The target was an ESAT-6-like protein from Clostridium: MASSKITITPQELTNSAGKFKRGSQTTAQLLSSLRSEVQRLESTWQGASQSAFFQKFDQLKKPLDEFVTVLDEINQQLTGVAKAMQDADNQIASKLR

The starting design was a 63-residue minibinder: MSVKEKLDEAIEIAEEKGKEPAIEFLEKVKEEYEKEAEDENNAIKLGPQILLIDGMIEKLRNH

The predicted pose of the binder on its target:
């Protein structure tokens, strides 16, 4: 059996995809927790500086949500590639000599 | 045509004409995908698909 420099297994791709899914979930939970804490501070914080602080945090919502979405997309792409590679391996084994 | 359809076509070519024409077909598909991946908006979608095409080429060479 010859070793290949760029051969990666469907299992390796599935494992990597799982890391991005867990990364997405962990990040989403962290952002939810931090947003809850910011909301708690907003209910108790007084003064003119309050608005600037919360406005800055609000500006981060979209780029951080997009980051979580990208992690999910990476998971989906790697999972799909792993499945396609497994299917191709099966077809090579069954159809070619 | 999706990457799955490209791989299915490569297997048909290998079955009918042999591994070398199938590899040549996949190398052309890879070049097309690499050009599309120069657009940063395509990198996440196409990067894993280029990896898949490379893996398929190596499997055909080693089969």
């Amino acid at each position: 059996m010859a070793s290949s420099k760029i051969t990666i297994t469907p299992q390796e791709l599935t494992n990597s995809a799982g890391k991005f899914k867990r990364g997405s979930q962990t990040t989403a939970q962290l952002l939810s927790s931090l947003r809850s804490e910011v909301q708690r501070l907003e209910s108790t914080w007084q003064g003119a500086s309050q608005s600037a602080f919360f406005q800055k945090f609000d500006q981060l919502k979209k780029p951080l949500d997009e980051f979580v979405t990208v992690l999910d997309e990476i998971n989906q792409q790697l999972t799909g590639v792993a499945k396609a590679m497994q299917d191709a391996d099966n077809q090579i084994a069954s159809k070619l000599r | 045509m999706s990457v799955k359809e490209k791989l299915d076509e490569a297997i048909e070519i290998a079955e009918e004409k042999g591994k070398e024409p199938a590899i040549e077909f996949l190398e052309k598909v890879k070049e097309e995908y690499e050009k599309e991946a120069e657009d940063e908006n395509n990198a996440i979608k196409l990067g894993p698909q280029i990896l898949l095409i490379d893996g398929m080429i190596e499997k055909l060479r080693n089969h």

The site lay mainly along the target's helical stretch from Val70 to Lys95, together with the following Leu96 and an N-terminal segment running to Leu13. The binder's third helix followed this surface, while its first helix and terminal His63 met the target's C-terminal end. All the structures and binding effects described here were computed, and none was tested by experiment.

The first candidate, L7I/P48H/L52M, altered both of those binder helices. Leu7 had grazed target Ala84 and Ala88, Pro48 had rested against target Gln77 and Leu78, and Leu52 had covered target Val81, Ala84 and Met85. It scored far below the starting design. The model could not place it reliably, leaving no contacts to show which substitution was responsible.

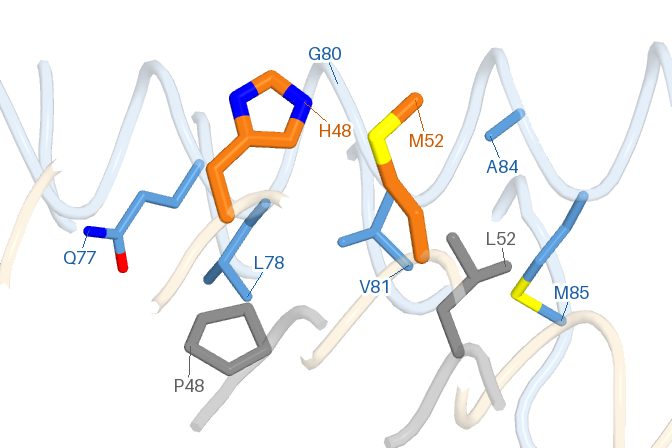
L52M and P48H are shown near target Gln77, Leu78, Val81 and Met85, with old side chains gray, new ones orange and target residues blue. These views use one predicted model apiece and draw its polar contacts as dashes; the text follows the consensus of the predictions, so the two can differ.

L52G removed the binder's leucine side chain from target Val81, Ala84 and Met85. By the model, this candidate was more likely to bind, and it became the parent sequence, the running best on which further substitutions were made. Gly52 only brushed Val81 and Met85, but binder Leu7 now settled against target Ala84, Met85 and Ala88. Removing bulk probably let the first helix seat more closely, outweighing a lost salt bridge between binder Lys59 and target Asp89.

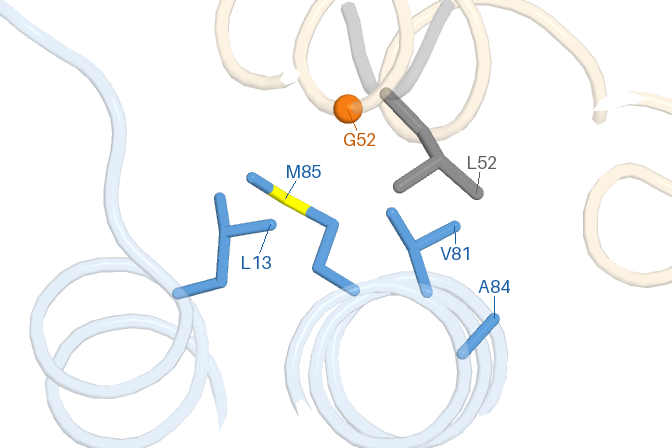
L52G is shown beside target Val81, Ala84 and Met85.

L7F/G55Y replaced that newly seated Leu7 along with Gly55, which had scarcely reached target Ile8 and Met85. The pair scored above the parent sequence and was carried forward. Phe7 kept the leucine's partners, while Tyr55 lay against target Thr9, Pro10 and Met85 and hydrogen-bonded to Asp89. Binder Lys59 also recovered its salt bridge. A ring spanning two target segments plausibly helped, although this comparison could not divide the credit.

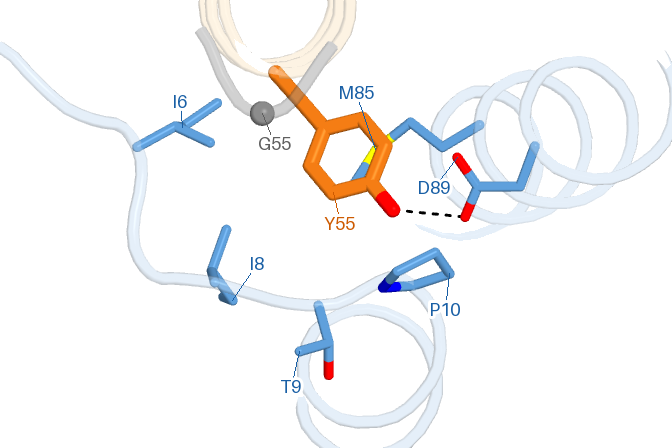
G55Y is shown among target Thr9, Pro10, Met85 and Asp89.

In Q49Y/H63Q, binder Gln49 had touched target Val81, and His63 had contacted target Ile92 and Leu96, hydrogen-bonding to the latter's backbone. The candidate scored about level with the parent sequence, which was retained. Tyr49 still met Val81, and Gln63 kept only Ile92, suggesting that the backbone hydrogen bond was dispensable here.

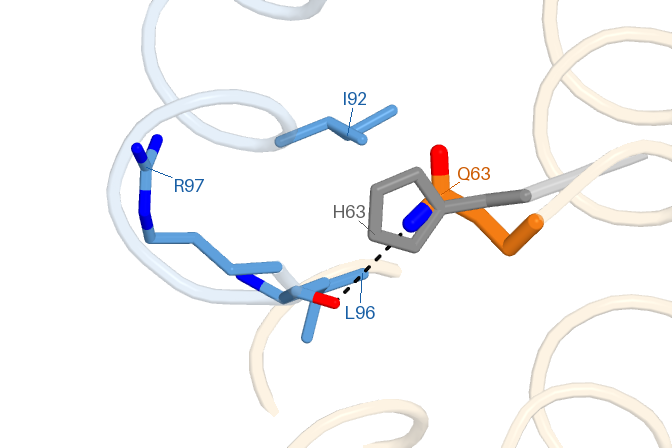
H63Q is shown near target Ile92, Leu96 and Arg97.

Next came I44M/P48I/E58Q. Binder Ile44 had sat against target Val70, Glu73 and Ile74, Pro48 against Gln77 and Leu78, and Glu58 lightly against Ser4. By the model, binding was about as likely as before, and nothing was adopted. Met44 lost Val70, Ile48 added Val81, and Gln58 skimmed target Lys5 and Thr7. Other nonpolar shapes seemed acceptable at 44 and 48.

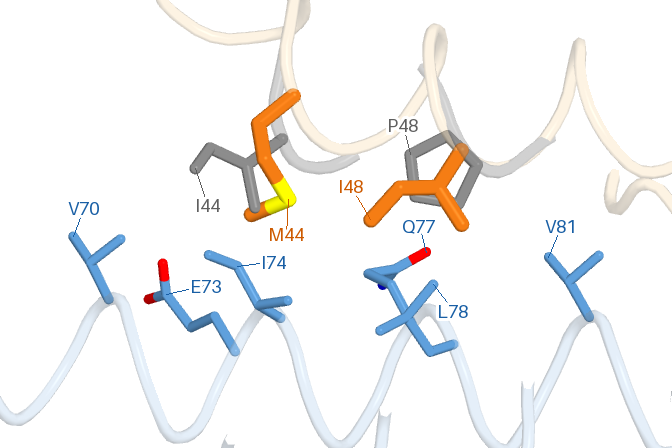
P48I and I44M are shown along target Val70, Ile74, Gln77 and Val81.

E40S/E58S removed two binder charges, from Glu40, which had no lasting partner, and Glu58, at the fringe of target Ser4. The score was essentially unchanged, so the parent sequence stayed. Ser40 remained free, Ser58 grazed target Thr7, and binder Leu51 gained contact with target Leu13. Neither charge appeared important.

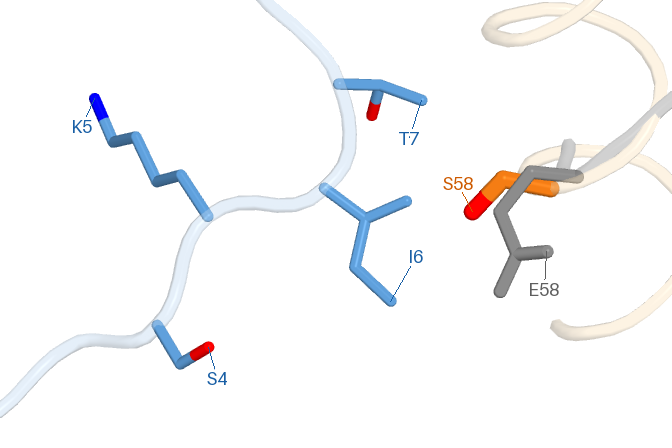
E58S is shown beside target Ser4 through Thr7.

D54N neutralized binder Asp54, which had made no persistent target contact. It was neither superior nor inferior by the score and was set aside. Asn54 only just reached target Thr7, consistent with a peripheral position.

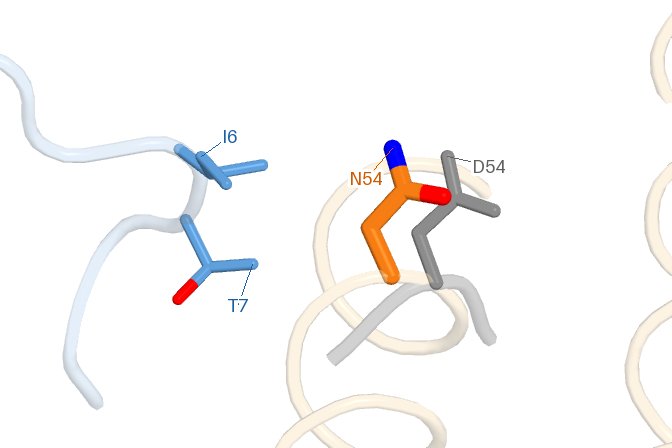
D54N is shown near target Ile6 and Thr7.

E15R/K59F changed binder Glu15, which had leaned on target Lys95 and Leu96, and Lys59, which had touched target Ile92 and formed the salt bridge with Asp89. This candidate was far less likely to bind, by the model, and was dropped. Arg15 put positive charge beside Lys95, and Phe59 kept both neighbors but could not form the bridge. Binder Met56 and His63 also lost Ile92, and His63 its hydrogen bond. Poorer charge matching at both substituted positions was a likely cause.

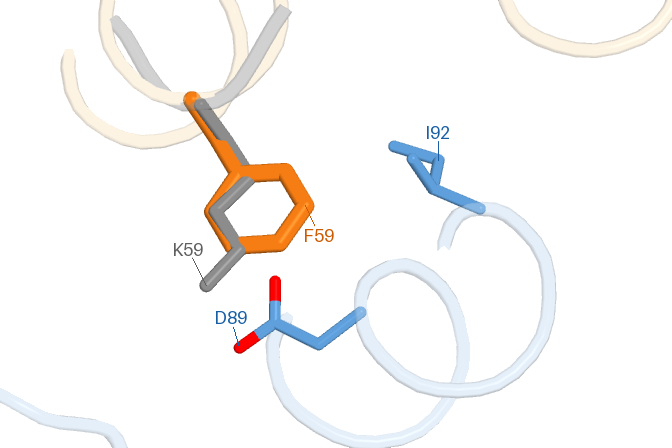
K59F is shown against target Asp89 and Ile92.

E58D shortened the binder glutamate that had brushed target Ser4. It scored about the same as the parent sequence and was not kept. Asp58 brushed target Thr7 instead, again suggesting that little depended on this position.

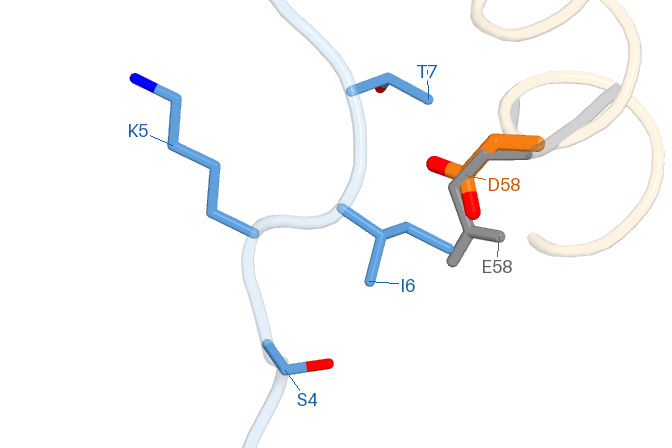
E58D is shown alongside target Ser4 through Thr7.

I44L moved the branch point of the binder side chain facing target Val70, Glu73 and Ile74. The modeled likelihood of binding held steady, and isoleucine stayed. Like methionine, leucine kept Glu73 and Ile74 without Val70, so that contact seemed optional.

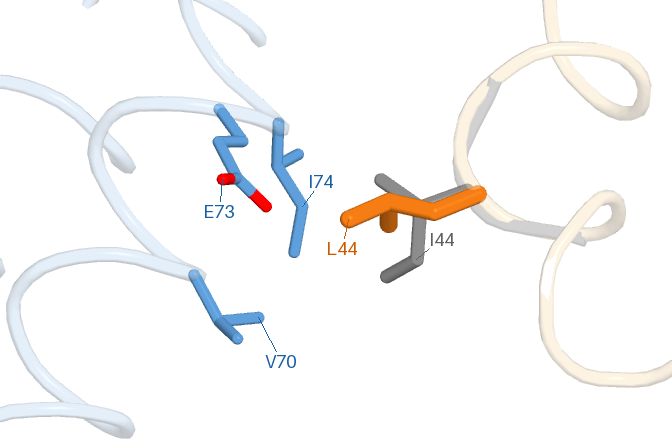
I44L is shown facing target Val70, Glu73 and Ile74.

Before L51I/D54E/L60M, binder Leu51 had lightly touched target Ile8 and Leu13, Asp54 had lacked a regular partner, and Leu60 had rested on target Ile92. The result was comparable by the score, leaving the parent sequence in place. Ile51 engaged Ile8 and Leu13 more fully, Glu54 grazed target Thr7, and Met60 retained Ile92. The added packing brought no evident benefit.

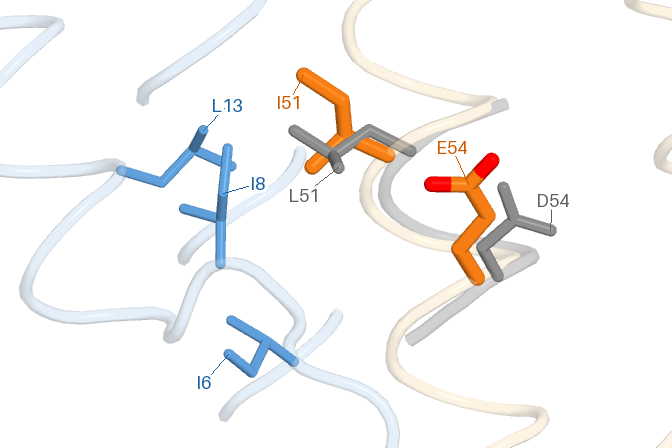
L51I and D54E are shown with target Ile6, Ile8 and Leu13.

E15K/I44A reversed the binder's charge beside target Lys95 and Leu96 and trimmed the side chain covering target Val70, Glu73 and Ile74. It was inferior by the score and was discarded. Lys15 held only Leu96, Ala44 hardly reached target Gln77, and binder Pro48 lost its contact with Gln77. Repulsion from Lys95, reduced nonpolar packing, or both could have explained the decline.

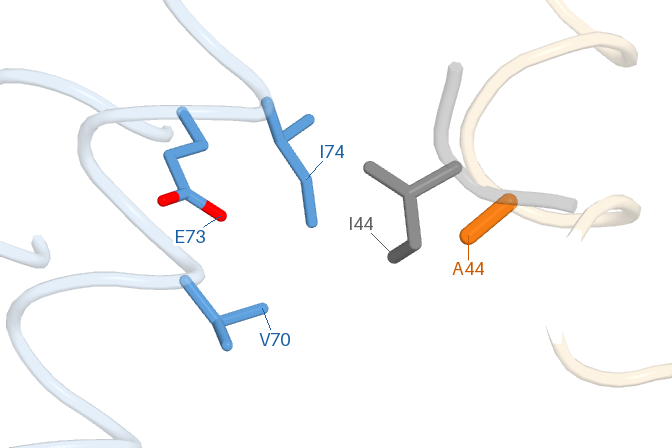
I44A is shown opposite target Val70, Glu73 and Ile74.

F7M/Q49R/K59R replaced binder Phe7, which had covered target Ala84, Met85 and Ala88; Gln49, next to target Val81; and Lys59, the partner of target Asp89 and Ile92. This candidate scored above the parent sequence and took its place. Met7 retained only Ala84, Arg49 skimmed Val81, and Arg59 preserved the salt bridge while leaving Ile92. Elsewhere, binder Pro48, Leu51 and Tyr55 gained target Val81, Leu13 and Ile8, respectively, although binder Ile11 and Met56 lost some packing. The third helix may have seated better, but no single substitution could be credited.

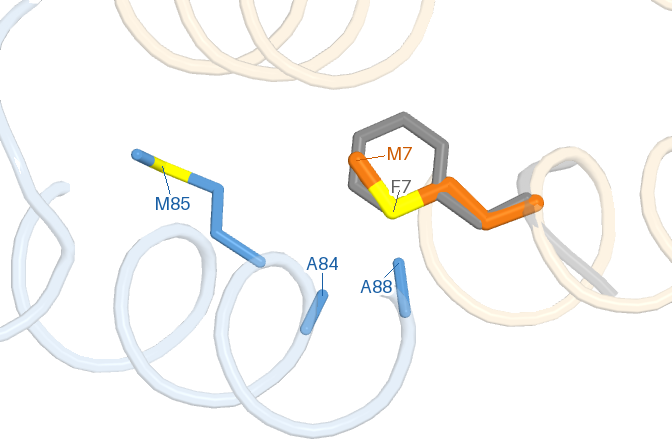
F7M is shown beside target Ala84, Met85 and Ala88.

G47F/Y55A/H63N followed. Binder Gly47 had lacked a stable contact, Tyr55 had spanned target Thr7, Ile8, Pro10, Met85 and Asp89, and His63 had held target Ile92 and Leu96. The candidate scored far below the parent sequence and went no further. Phe47 found no partner, Ala55 kept only Met85, and Asn63 only Ile92, with the hydrogen bonds at 55 and 63 gone. Binder Leu51 also left target Ile8 and Leu13. Since an earlier replacement of His63 had been tolerated, losing the tyrosine seemed the likeliest cause.

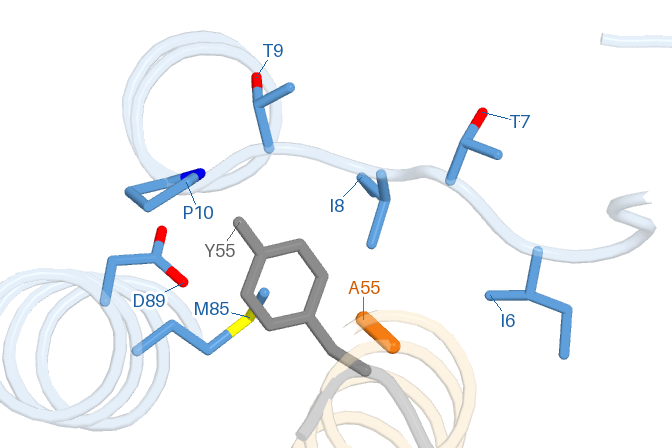
Y55A is shown among target Thr7, Ile8, Pro10, Met85 and Asp89.

D54N was then made in the current parent sequence, where binder Asp54 still had no consistent partner. Binding was again about equally likely, by the model, and aspartate remained. Asn54 stayed unengaged, while binder Leu51 traded target Leu13 for Met85, apparently an even exchange.

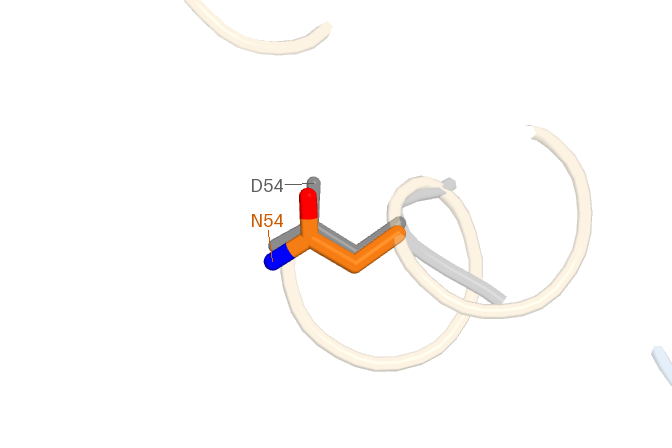
D54N is shown with no target residue near enough to draw.

I11V shortened binder Ile11, which had lain against target Gln91 and Ile92. The two sequences scored alike, so the substitution was not adopted. Val11 met target Gln91 and Lys95, and binder Met56 picked up Ile92, perhaps compensating.

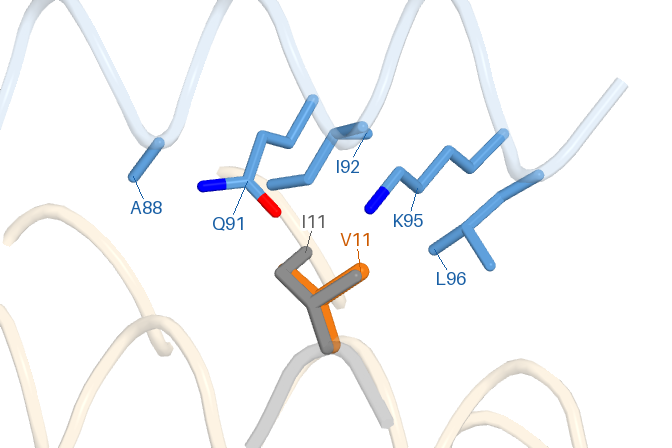
I11V is shown near target Gln91, Ile92 and Lys95.

Y55I put a branched aliphatic side chain where the binder's tyrosine had joined target Thr7, Ile8 and Pro10 to Met85 and Asp89. By the score it was far inferior, and tyrosine stayed. Ile55 contacted only target Ile6 and Met85, with no hydrogen bond to Asp89, and binder Pro48 lost target Val81. This isolated substitution suggested that hydrophobicity was insufficient, and that the ring's reach, its hydroxyl, or both mattered.

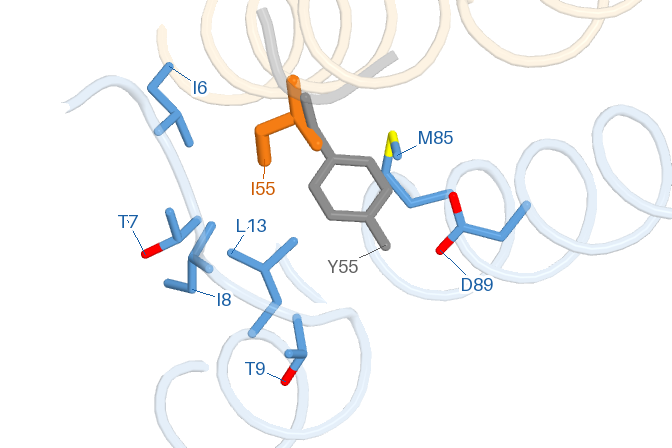
Y55I is shown among target Ile6, Ile8, Met85 and Asp89.

The best design overall carried L7M/Q49R/L52G/G55Y/K59R relative to the start. It had a confidently predicted interface and was, by the model, far more likely to bind than the starting design.

Its sequence was: MSVKEKMDEAIEIAEEKGKEPAIEFLEKVKEEYEKEAEDENNAIKLGPRILGIDYMIERLRNH

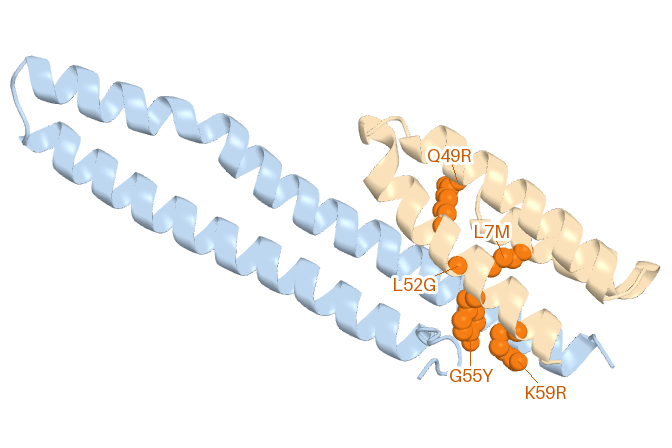
The whole final complex is shown with the target pale blue, the binder pale orange and side chains differing from the start as orange spheres.

Taken together, the predictions most clearly favored tyrosine at binder position 55, linking the target's N-terminal segment to Met85 and Asp89. They preferred glycine to leucine at 52. Evidence from combined substitutions supported arginine or lysine at 59 opposite target Asp89, glutamate at 15 near target Lys95, and a sizable nonpolar residue at 44 against target Ile74. Binder Met7, Ile11, Pro48, Leu51, Met56 and Leu60 supplied further nonpolar packing, while binder Lys4 and Asp8, never varied, made polar links to target Asp87 and Gln91. Binder positions 40, 54 and 58 tolerated the polar alternatives tried. The predictions argued against replacing Tyr55 with an aliphatic residue and, less certainly, against positive charge at 15, alanine at 44, or giving up the charge at 59.